User: Here are the sequences of a target and a 79-residue minibinder.

Target, a lactamase from candidate phyla bacteria (possibly one domain of it): MHIQYYGLSSFKLTTKQATIITDPFHKDSGLTPPRGNADILILAQKNNKLYSAASGISGEYFEIPGPGEYDIKGVTVTGIPLGQGDKFVTIYLIESEDIRLLNLTHIKEFKMSEDELEELGEIDVLLLPVGGNSVLSAANASKVVNEIEPKLVIPSHYKMSGLIIDVDDKEKFLKEMGGKNESMDKIILKKKDLPAEGTKTIILEPLR

Starting binder: MLLEEKGYLPRVKITPTEIDGKEGYRIIMSLVNRDGKKEEEAARLVRESAVTLKEANEVVDEMYEEMLEILEEILEEEK

This is the structural model for those sequences.
């Protein structure tokens, strides 16, 4: 599985079976909207144009607009609604190539019972908003990592050049986590490359 | 109304199939009610299509609307 980052909560996941793009953001973010070809488009909040601006996304893609279970081209996608005040935001468990990836999208609150966490099972990769304000704070994001115990964590939705949304720098989250982290343009991941124990933090440089 | 507002979720499976000698998709949508670790299938719709994934998406949207109508009938009968 290849993992690339566009900015905010937008990712490109590439498997042998499919190319997946998540939550393409609008130009009102101050960032250049994502461009790419997709087989599957996944949306945490279809009715929020800031996170659902698909004009730069090409291909005859299937759109997953929210909660439910989808089995498409050998990719399993489970959309789980999480309450965010009067609305919900969908988080996604994406399974392909024996990798279980949990995308927390742009949530501000993570509330799951112990039974719900058990039903998720083991998480290999966690895509995790960390910028505070409209999304999880660095402190609350760190607590989520401790609850889920993923093998890899990829922080998202933090301060970057051109972004007009008021969020914290990623360094605030990195201080909460401690330990070593790596920065790269792209992750090329196989199940066997995952750490046997503990959590590794990887910073993905946004695609231009 | 959304299905999840009533405690129901769509389960959609899209599999390659052959329709009149051409590649297409078979689409199964189940209406699932979850209560803790238990699942109950309340309804099922099946459609076949010799189309692209985007066209299968349009079929799924139609099936979702049909599921909303089915759910309304189920809820009325439970009163």
């Amino acid at each position: 599985m290849h993992i690339q980052y566009y900015g905010l909560s937008s990712f490109k996941l590439t498997t042998k079976q499919a190319t997946i793009i998540t939550d393409p953001f609008h130009k009102d973010s101050g960032l250049t909207p994502p461009r790419g070809n997709a087989d599957i488009l996944i949306l945490a909040q279809k009715n929020n144009k800031l996170y659902s601006a698909a004009s730069g996304i090409s291909g005859e893609y299937f759109e997953i607009p929210g909660p439910g279970e989808y089995d498409i081209k050998g990719v399993t996608v489970t959309g789980i609604p999480l309450g965010q005040g009067d609305k919900f935001v969908t988080i996604y468990l994406i399974e392909s190539e024996d990798i279980r990836l949990l995308n927390l999208t742009h949530i501000k609150e993570f509330k799951m019972s112990e039974d719900e966490l058990e039903e998720l099972g083991e998480i290999d990769v966690l895509l995790l908003p960390v910028g505070g304000n409209s999304v999880l704070s660095a402190a609350n994001a760190s607590k989520v990592v401790n609850e889920i115990e993923p093998k890899l964590v990829i922080p998202s939705h933090y301060k970057m050049s051109g972004l007009i949304i008021d969020v914290d720098d990623k360094e605030k989250f990195l201080k909460e986590m401690g330990g070593k982290n790596e920065s790269m343009d792209k992750i090329i991941l196989k199940k066997k490359d995952l750490p046997a124990e503990g959590t590794k933090t990887i910073i993905l440089e946004p695609l231009r | 109304m959304l299905l999840e507002e009533k405690g129901y979720l769509p389960r959609v499976k899209i599999t390659p199939t052959e329709i009149d000698g051409k590649e297409g998709y078979r689409i199964i949508m189940s209406l699932v009610n979850r209560d803790g670790k238990k699942e109950e299938e309340a309804a099922r719709l099946v459609r076949e299509s010799a189309v692209t994934l985007k066209e299968a998406n349009e079929v799924v949207d139609e099936m979702y609307e049909e599921m909303l109508e089915i759910l309304e009938e189920i809820l009325e009968e439970e009163k």

Where do they meet?

Expert: The binder's first strand pairs with the target strand around E69 to D71. Its first helix lies by target P67 and F88, and its second runs along target E60, F62, E63, I72 and K73. Every structure and binding effect here is a prediction, and none is measured.

User: Each round edits the running best. The first tries E to Y at position 4, where the glutamate rests against target P67 and F88. What happens?

Expert: Predicted binding is essentially unchanged. Y4 lies against target P81 instead, binder L2 loses target F88, and binder R34 gains a salt bridge to target E69. These changes may cancel out. The starting design stays.

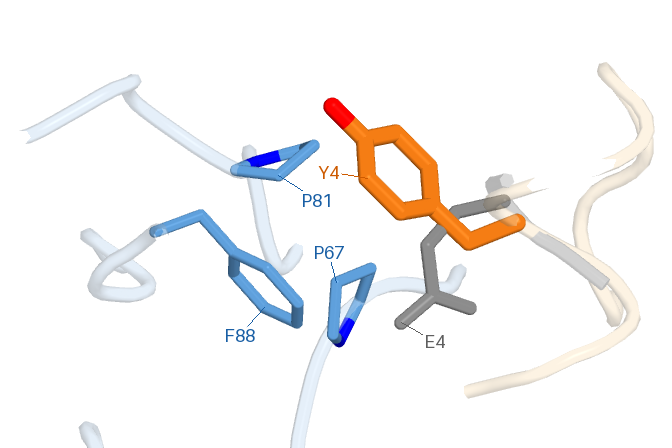
E to Y at position 4 near target P67, P81 and F88, with the old side chain gray, the new one orange and target residues blue. Only one of the repeated predictions is pictured each time, with dashes for its possible hydrogen bonds; the text follows the consensus of the predictions, so the two can differ.

User: What about K to Q at position 79, a terminal residue with no lasting target contact?

Expert: It makes little predicted difference and is not kept. Q79 also stays clear of the target. Binder L2 again leaves target F88, so that contact seems dispensable.

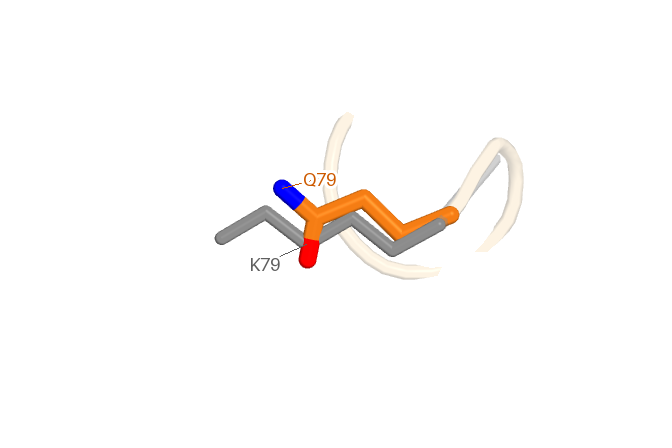
K to Q at position 79, with no target residue close enough to draw.

User: Next come E to M at position 4 and V to A at position 60. Binder E4 touches target P67 and F88, and binder V60 touches target F62.

Expert: The pair is expected neither to help nor to hurt, and is set aside. M4 meets target P67 and P81, A60 still reaches F62, and binder L2 loses F88. One set of nonpolar contacts may simply replace another.

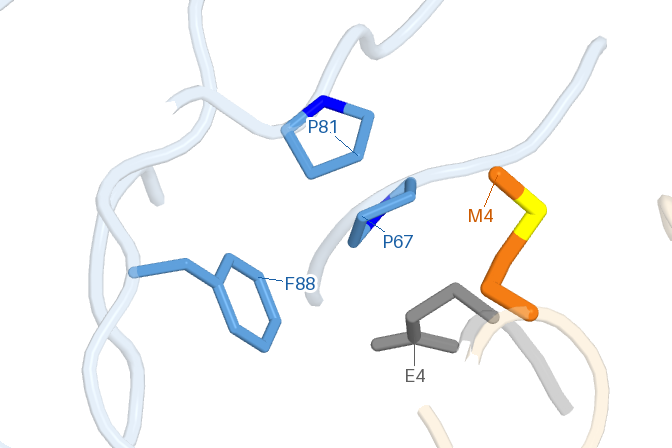
E to M at position 4, with target P67, P81 and F88.

User: And R to H at position 11 with N to I at position 57? Binder R11 forms a salt bridge with target E69, while binder N57 lies against target F62 and E63 and hydrogen-bonds to the E63 backbone.

Expert: That is a predicted loss, so both are dropped. The binder shifts: H11 touches target G68 and E69 without the salt bridge, and I57, whose side chain cannot hydrogen-bond, keeps only F62. Either lost polar link could be responsible, and a new bridge from binder K13 to E69 apparently does not compensate.

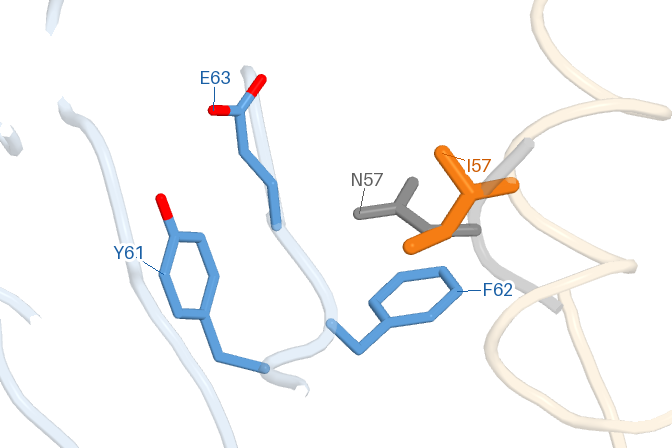
N to I at position 57, with target Y61, F62 and E63.

User: How about K to M at position 13 and K to P at position 54? Binder K13 leans on target D71, and binder K54 lies against target E60, backbone bonded to backbone.

Expert: Predicted binding is greatly reduced, and neither is kept. M13 only grazes D71. P54 still touches E60 but loses the hydrogen bond, plausibly because proline has no backbone NH. Both edits also remove positive charge beside acidic residues, so the cause is hard to assign.

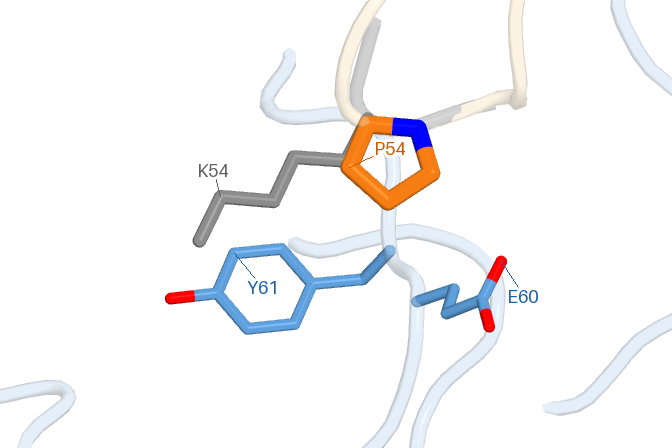
K to P at position 54, with target E60 and Y61.

User: Now take R to S at position 11 and I to W at position 14. Binder R11 pairs with target E69, and binder I14 sits against target F62 and I72 with a backbone bond to D71.

Expert: A large predicted loss rules these out. S11 merely brushes target P67 and G68, and the salt bridge is gone. W14 keeps the old partners and adds target Y70 and a backbone bond to E69, but the binder is displaced. The ring may be too bulky here, though the missing bridge could matter as much.

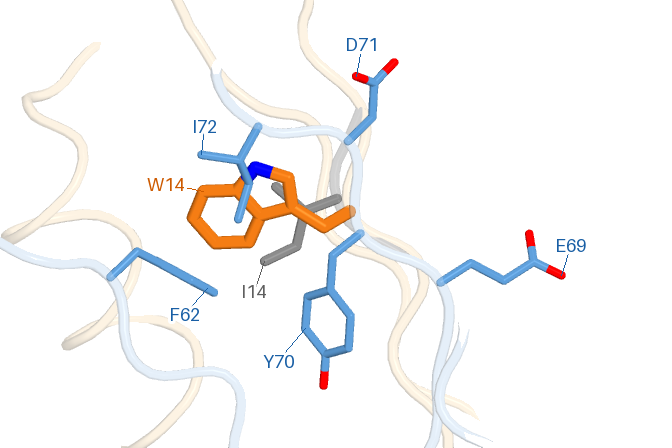
I to W at position 14, with the old binder laid onto the new pose, near target F62, Y70, D71 and I72.

User: What of E to W at position 4 with R to V at position 44? Binder E4 touches target P67 and F88, while binder R44 has no stable target contact.

Expert: This is a predicted gain, and it becomes the running best. W4 lies on target P81, and V44 stays off the target. A broad ring suits a proline surface, but tyrosine reaches P81 too without a gain. Valine may instead favor the binder's own third strand, so neither edit can take sole credit.

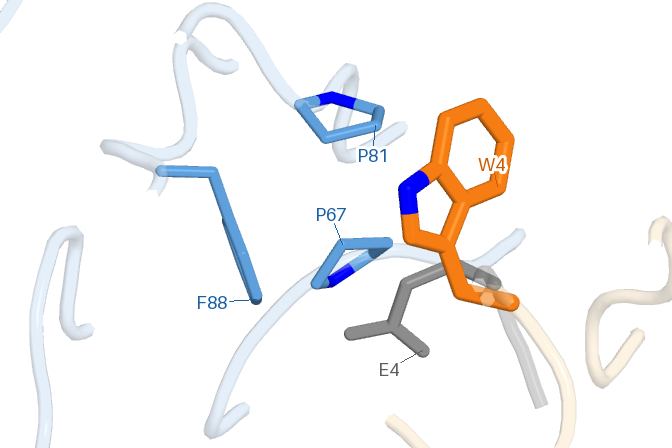
E to W at position 4, with target P67, P81 and F88.

User: Then V to N at position 12 and N to V at position 57? Binder V12 rests on target Y70 and makes backbone bonds to E69 and D71. Binder N57 touches target F62 and bonds to the E63 backbone.

Expert: They are expected to hurt and are discarded. The binder adopts a different pose, with N12 hydrogen-bonding to Y70 and its backbone now paired with target P67 and E69. V57 keeps only F62. The slipped strand pairing or the lost E63 bond could explain the result.

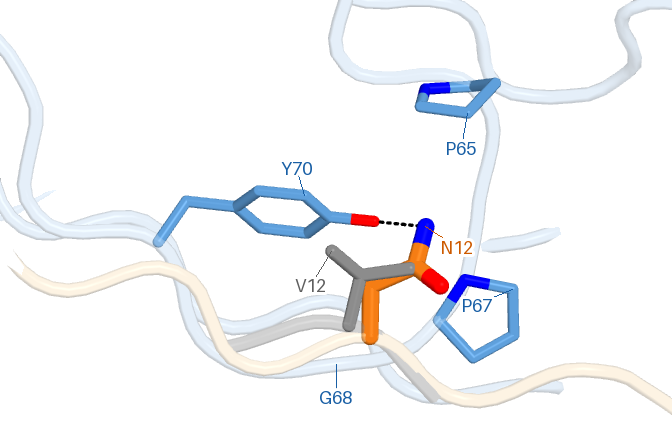
V to N at position 12, with the old binder laid onto the new pose, near target P65, P67, G68 and Y70.

User: Suppose we try L to I at position 9 and A to K at position 42. Binder L9 touches target G68, and binder A42 makes no consistent target contact.

Expert: Predicted binding holds about level, and the running best stands. I9 touches target E69 instead, K42 finds no partner, and binder M1 settles on target P81 and F88. Exchanging similar nonpolar side chains seems tolerated here.

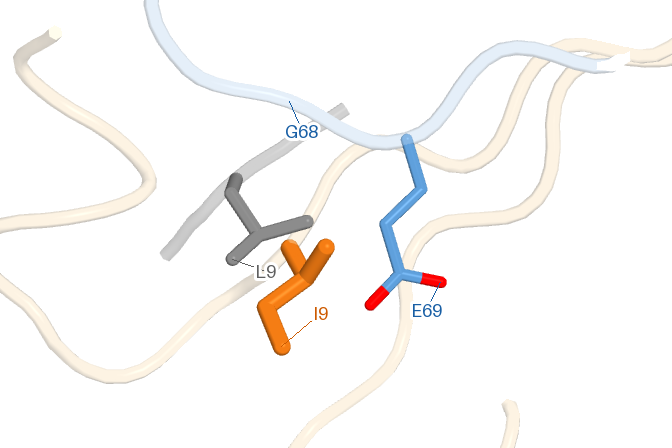
L to I at position 9, with target G68 and E69.

User: What does E to Q at position 39 do? This binder loop glutamate sits close to target E69.

Expert: Predicted binding is improved, and the edit is carried forward. Q39 has no lasting target contact, so the likely benefit is relief of repulsion between negative charges. Binder L9 leaves target G68, and binder M1 gains P81 and F88, although those M1 contacts bring no gain in the previous round.

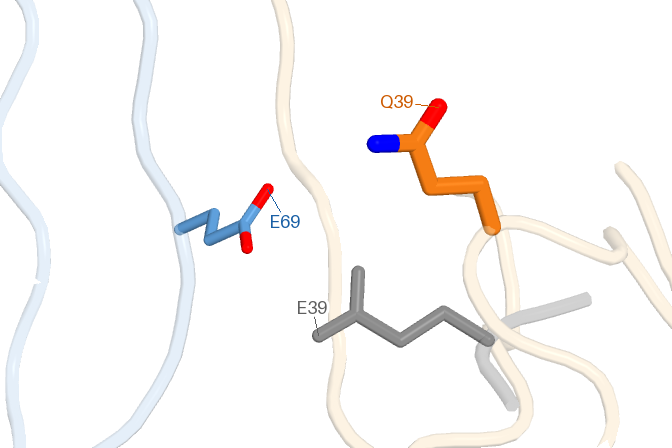
E to Q at position 39, with target E69.

User: Consider L to I at position 9 with V to R at position 12. Binder L9 now touches target E69, and binder V12 still rests on Y70, backbone paired with E69 and D71.

Expert: The result is a predicted loss, so the running best stays. The binder shifts, taking I9 to target P67 and P81. R12 touches target P65 and Y70, and its backbone pairs with P67 and E69, as that of N12 does. Since I9 is tolerated earlier, the likelier cause is replacing valine, whose compact shape may keep the strands aligned.

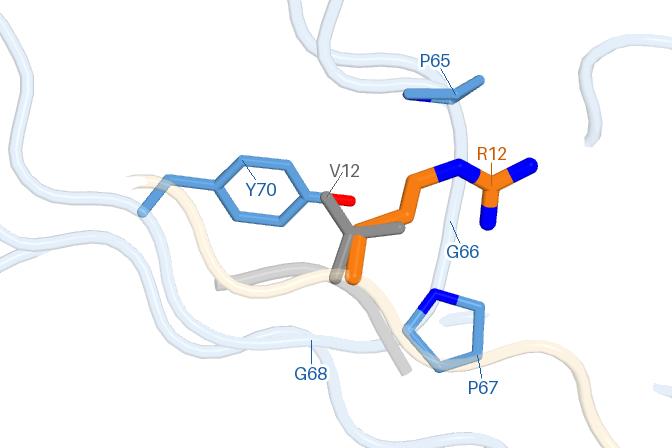
V to R at position 12, with the old binder laid onto the new pose, near target P65, P67, G68 and Y70.

User: And M to L at position 1 with R to K at position 34? Binder M1 covers target P81 and F88, while binder R34 has no steady partner on the target.

Expert: Predicted binding is reduced, and neither is retained. L1 keeps only F88, K34 stays free, and binder W4 loses target P67, while binder L9 regains G68. Shorter, branched leucine may cover this nonpolar patch less well, though an effect of K34 cannot be excluded.

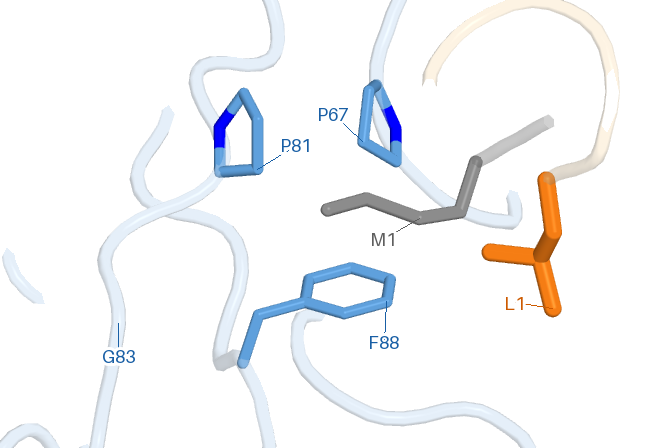
M to L at position 1, with target P67, P81, G83 and F88.

User: How do K to Y at position 13 and L to E at position 53 fare? Binder K13 touches target D71, and binder L53 now lies against target D39 and Y61.

Expert: They are expected to hurt badly and are dropped. Y13 still touches D71 but brings no positive charge. E53 meets target E60 and forms a salt bridge with K73, yet it also sits close to acidic D39. Repulsion there and the loss of lysine could both contribute.

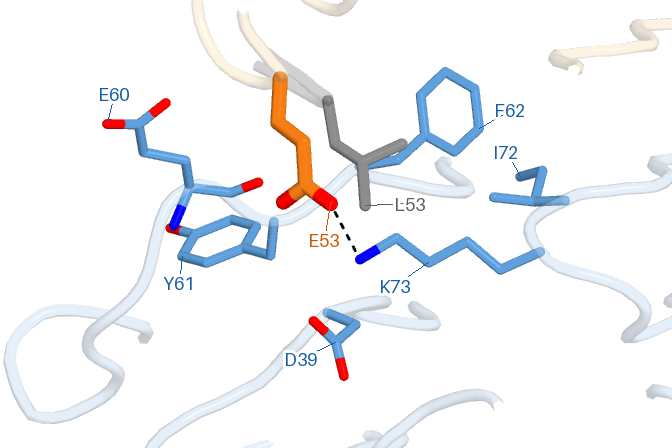
L to E at position 53, with target D39, E60, Y61 and K73.

User: What about I to R at position 14 and L to W at position 53? Binder I14 contacts target F62, I72 and the D71 backbone, and binder L53 contacts target D39 and Y61.

Expert: Predicted binding falls sharply, so the running best is retained. R14 keeps D71 and I72 but loses F62. W53 spreads across target D39, E60, I72 and K73, bonding to the E60 backbone, while the binder shifts and its M1 leaves target P81 and F88. Charge at 14 or bulk at 53 may disturb the fit.

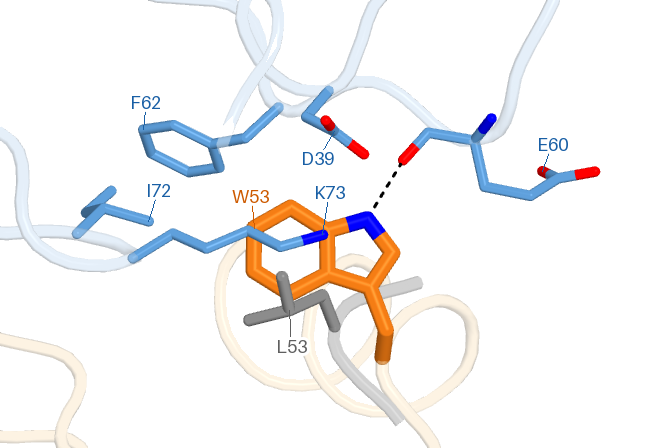
L to W at position 53, with the old binder laid onto the new pose, near target D39, E60, I72 and K73.

User: Now P to A at position 10 and I to L at position 14. Binder P10 touches target G68 and bonds to the E69 backbone, while binder I14 sits on target F62 and I72, backbone paired with D71.

Expert: The pair gives a predicted gain and becomes the running best. A10 keeps the E69 bond but leaves G68, and L14 keeps all of isoleucine's partners. The contacts do not explain the gain. Removing proline may relax the strand, or leucine may fit more snugly.

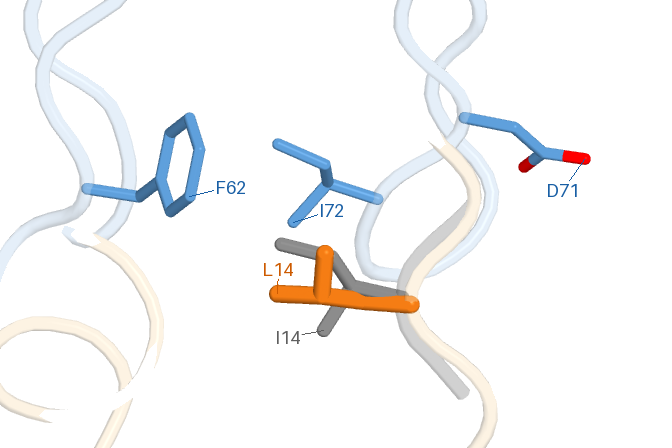
I to L at position 14, with target F62, D71 and I72.

User: And S to T at position 30 with A to S at position 56? Binder S30 has no regular target contact, and binder A56 just grazes target F62.

Expert: There is no clear predicted change, and they are not kept. T30 stays off the target and S56 still only skims F62, so both seem peripheral. Binder K54 loses its backbone bond to target E60 without evident cost.

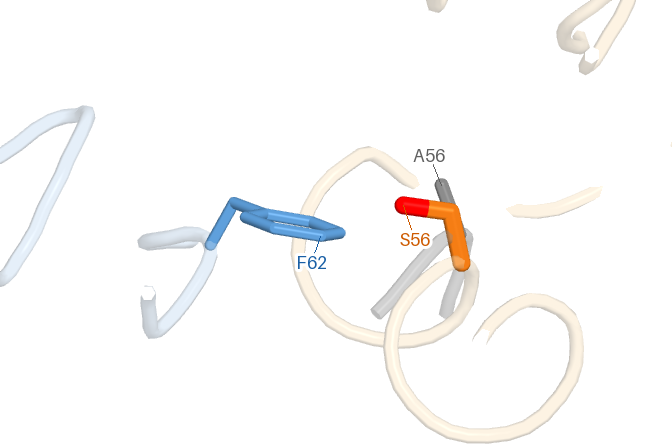
A to S at position 56, with target F62.

User: Which design is best overall?

Expert: The one carrying W4, A10, L14, Q39 and V44. It shows a large predicted gain over the start, and its interface is modelled with confidence.

Its sequence is: MLLWEKGYLARVKLTPTEIDGKEGYRIIMSLVNRDGKKQEEAAVLVRESAVTLKEANEVVDEMYEEMLEILEEILEEEK

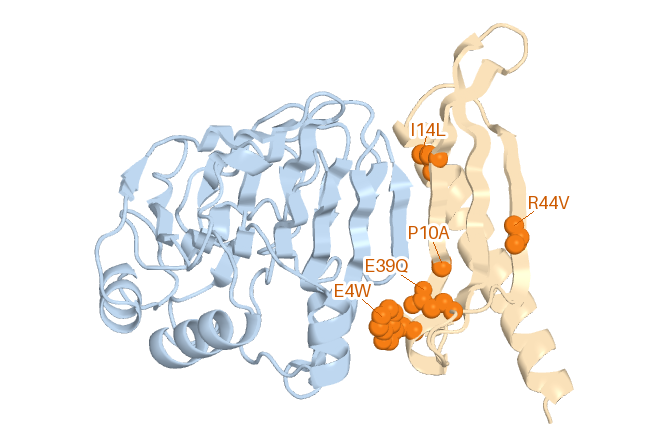
The final complex, with the target pale blue, the binder pale orange and side chains that differ from the start as orange spheres.

User: So what does this target want from a binder?

Expert: The predictions favor a binder strand paired with target E69 to D71, with compact V12 on target Y70 and positive R11 and K13 beside the acids. Medium-sized nonpolar side chains suit binder positions 14 and 53, around target F62, I72 and K73. Binder K54 lies beside target E60, and N57 supplies a hydrogen bond to the target E63 backbone. At the other end, binder M1 and W4 cover the nonpolar patch of target P67, I80, P81 and F88.

The clearest single lesson is to avoid negative charge at binder position 39, near target E69. Evidence from paired edits also argues against tryptophan or charge at 14 and 53, proline at 54, nonpolar replacements at 57, losing the positive charges at 11 and 13, and replacements at 12 that let the strand slip.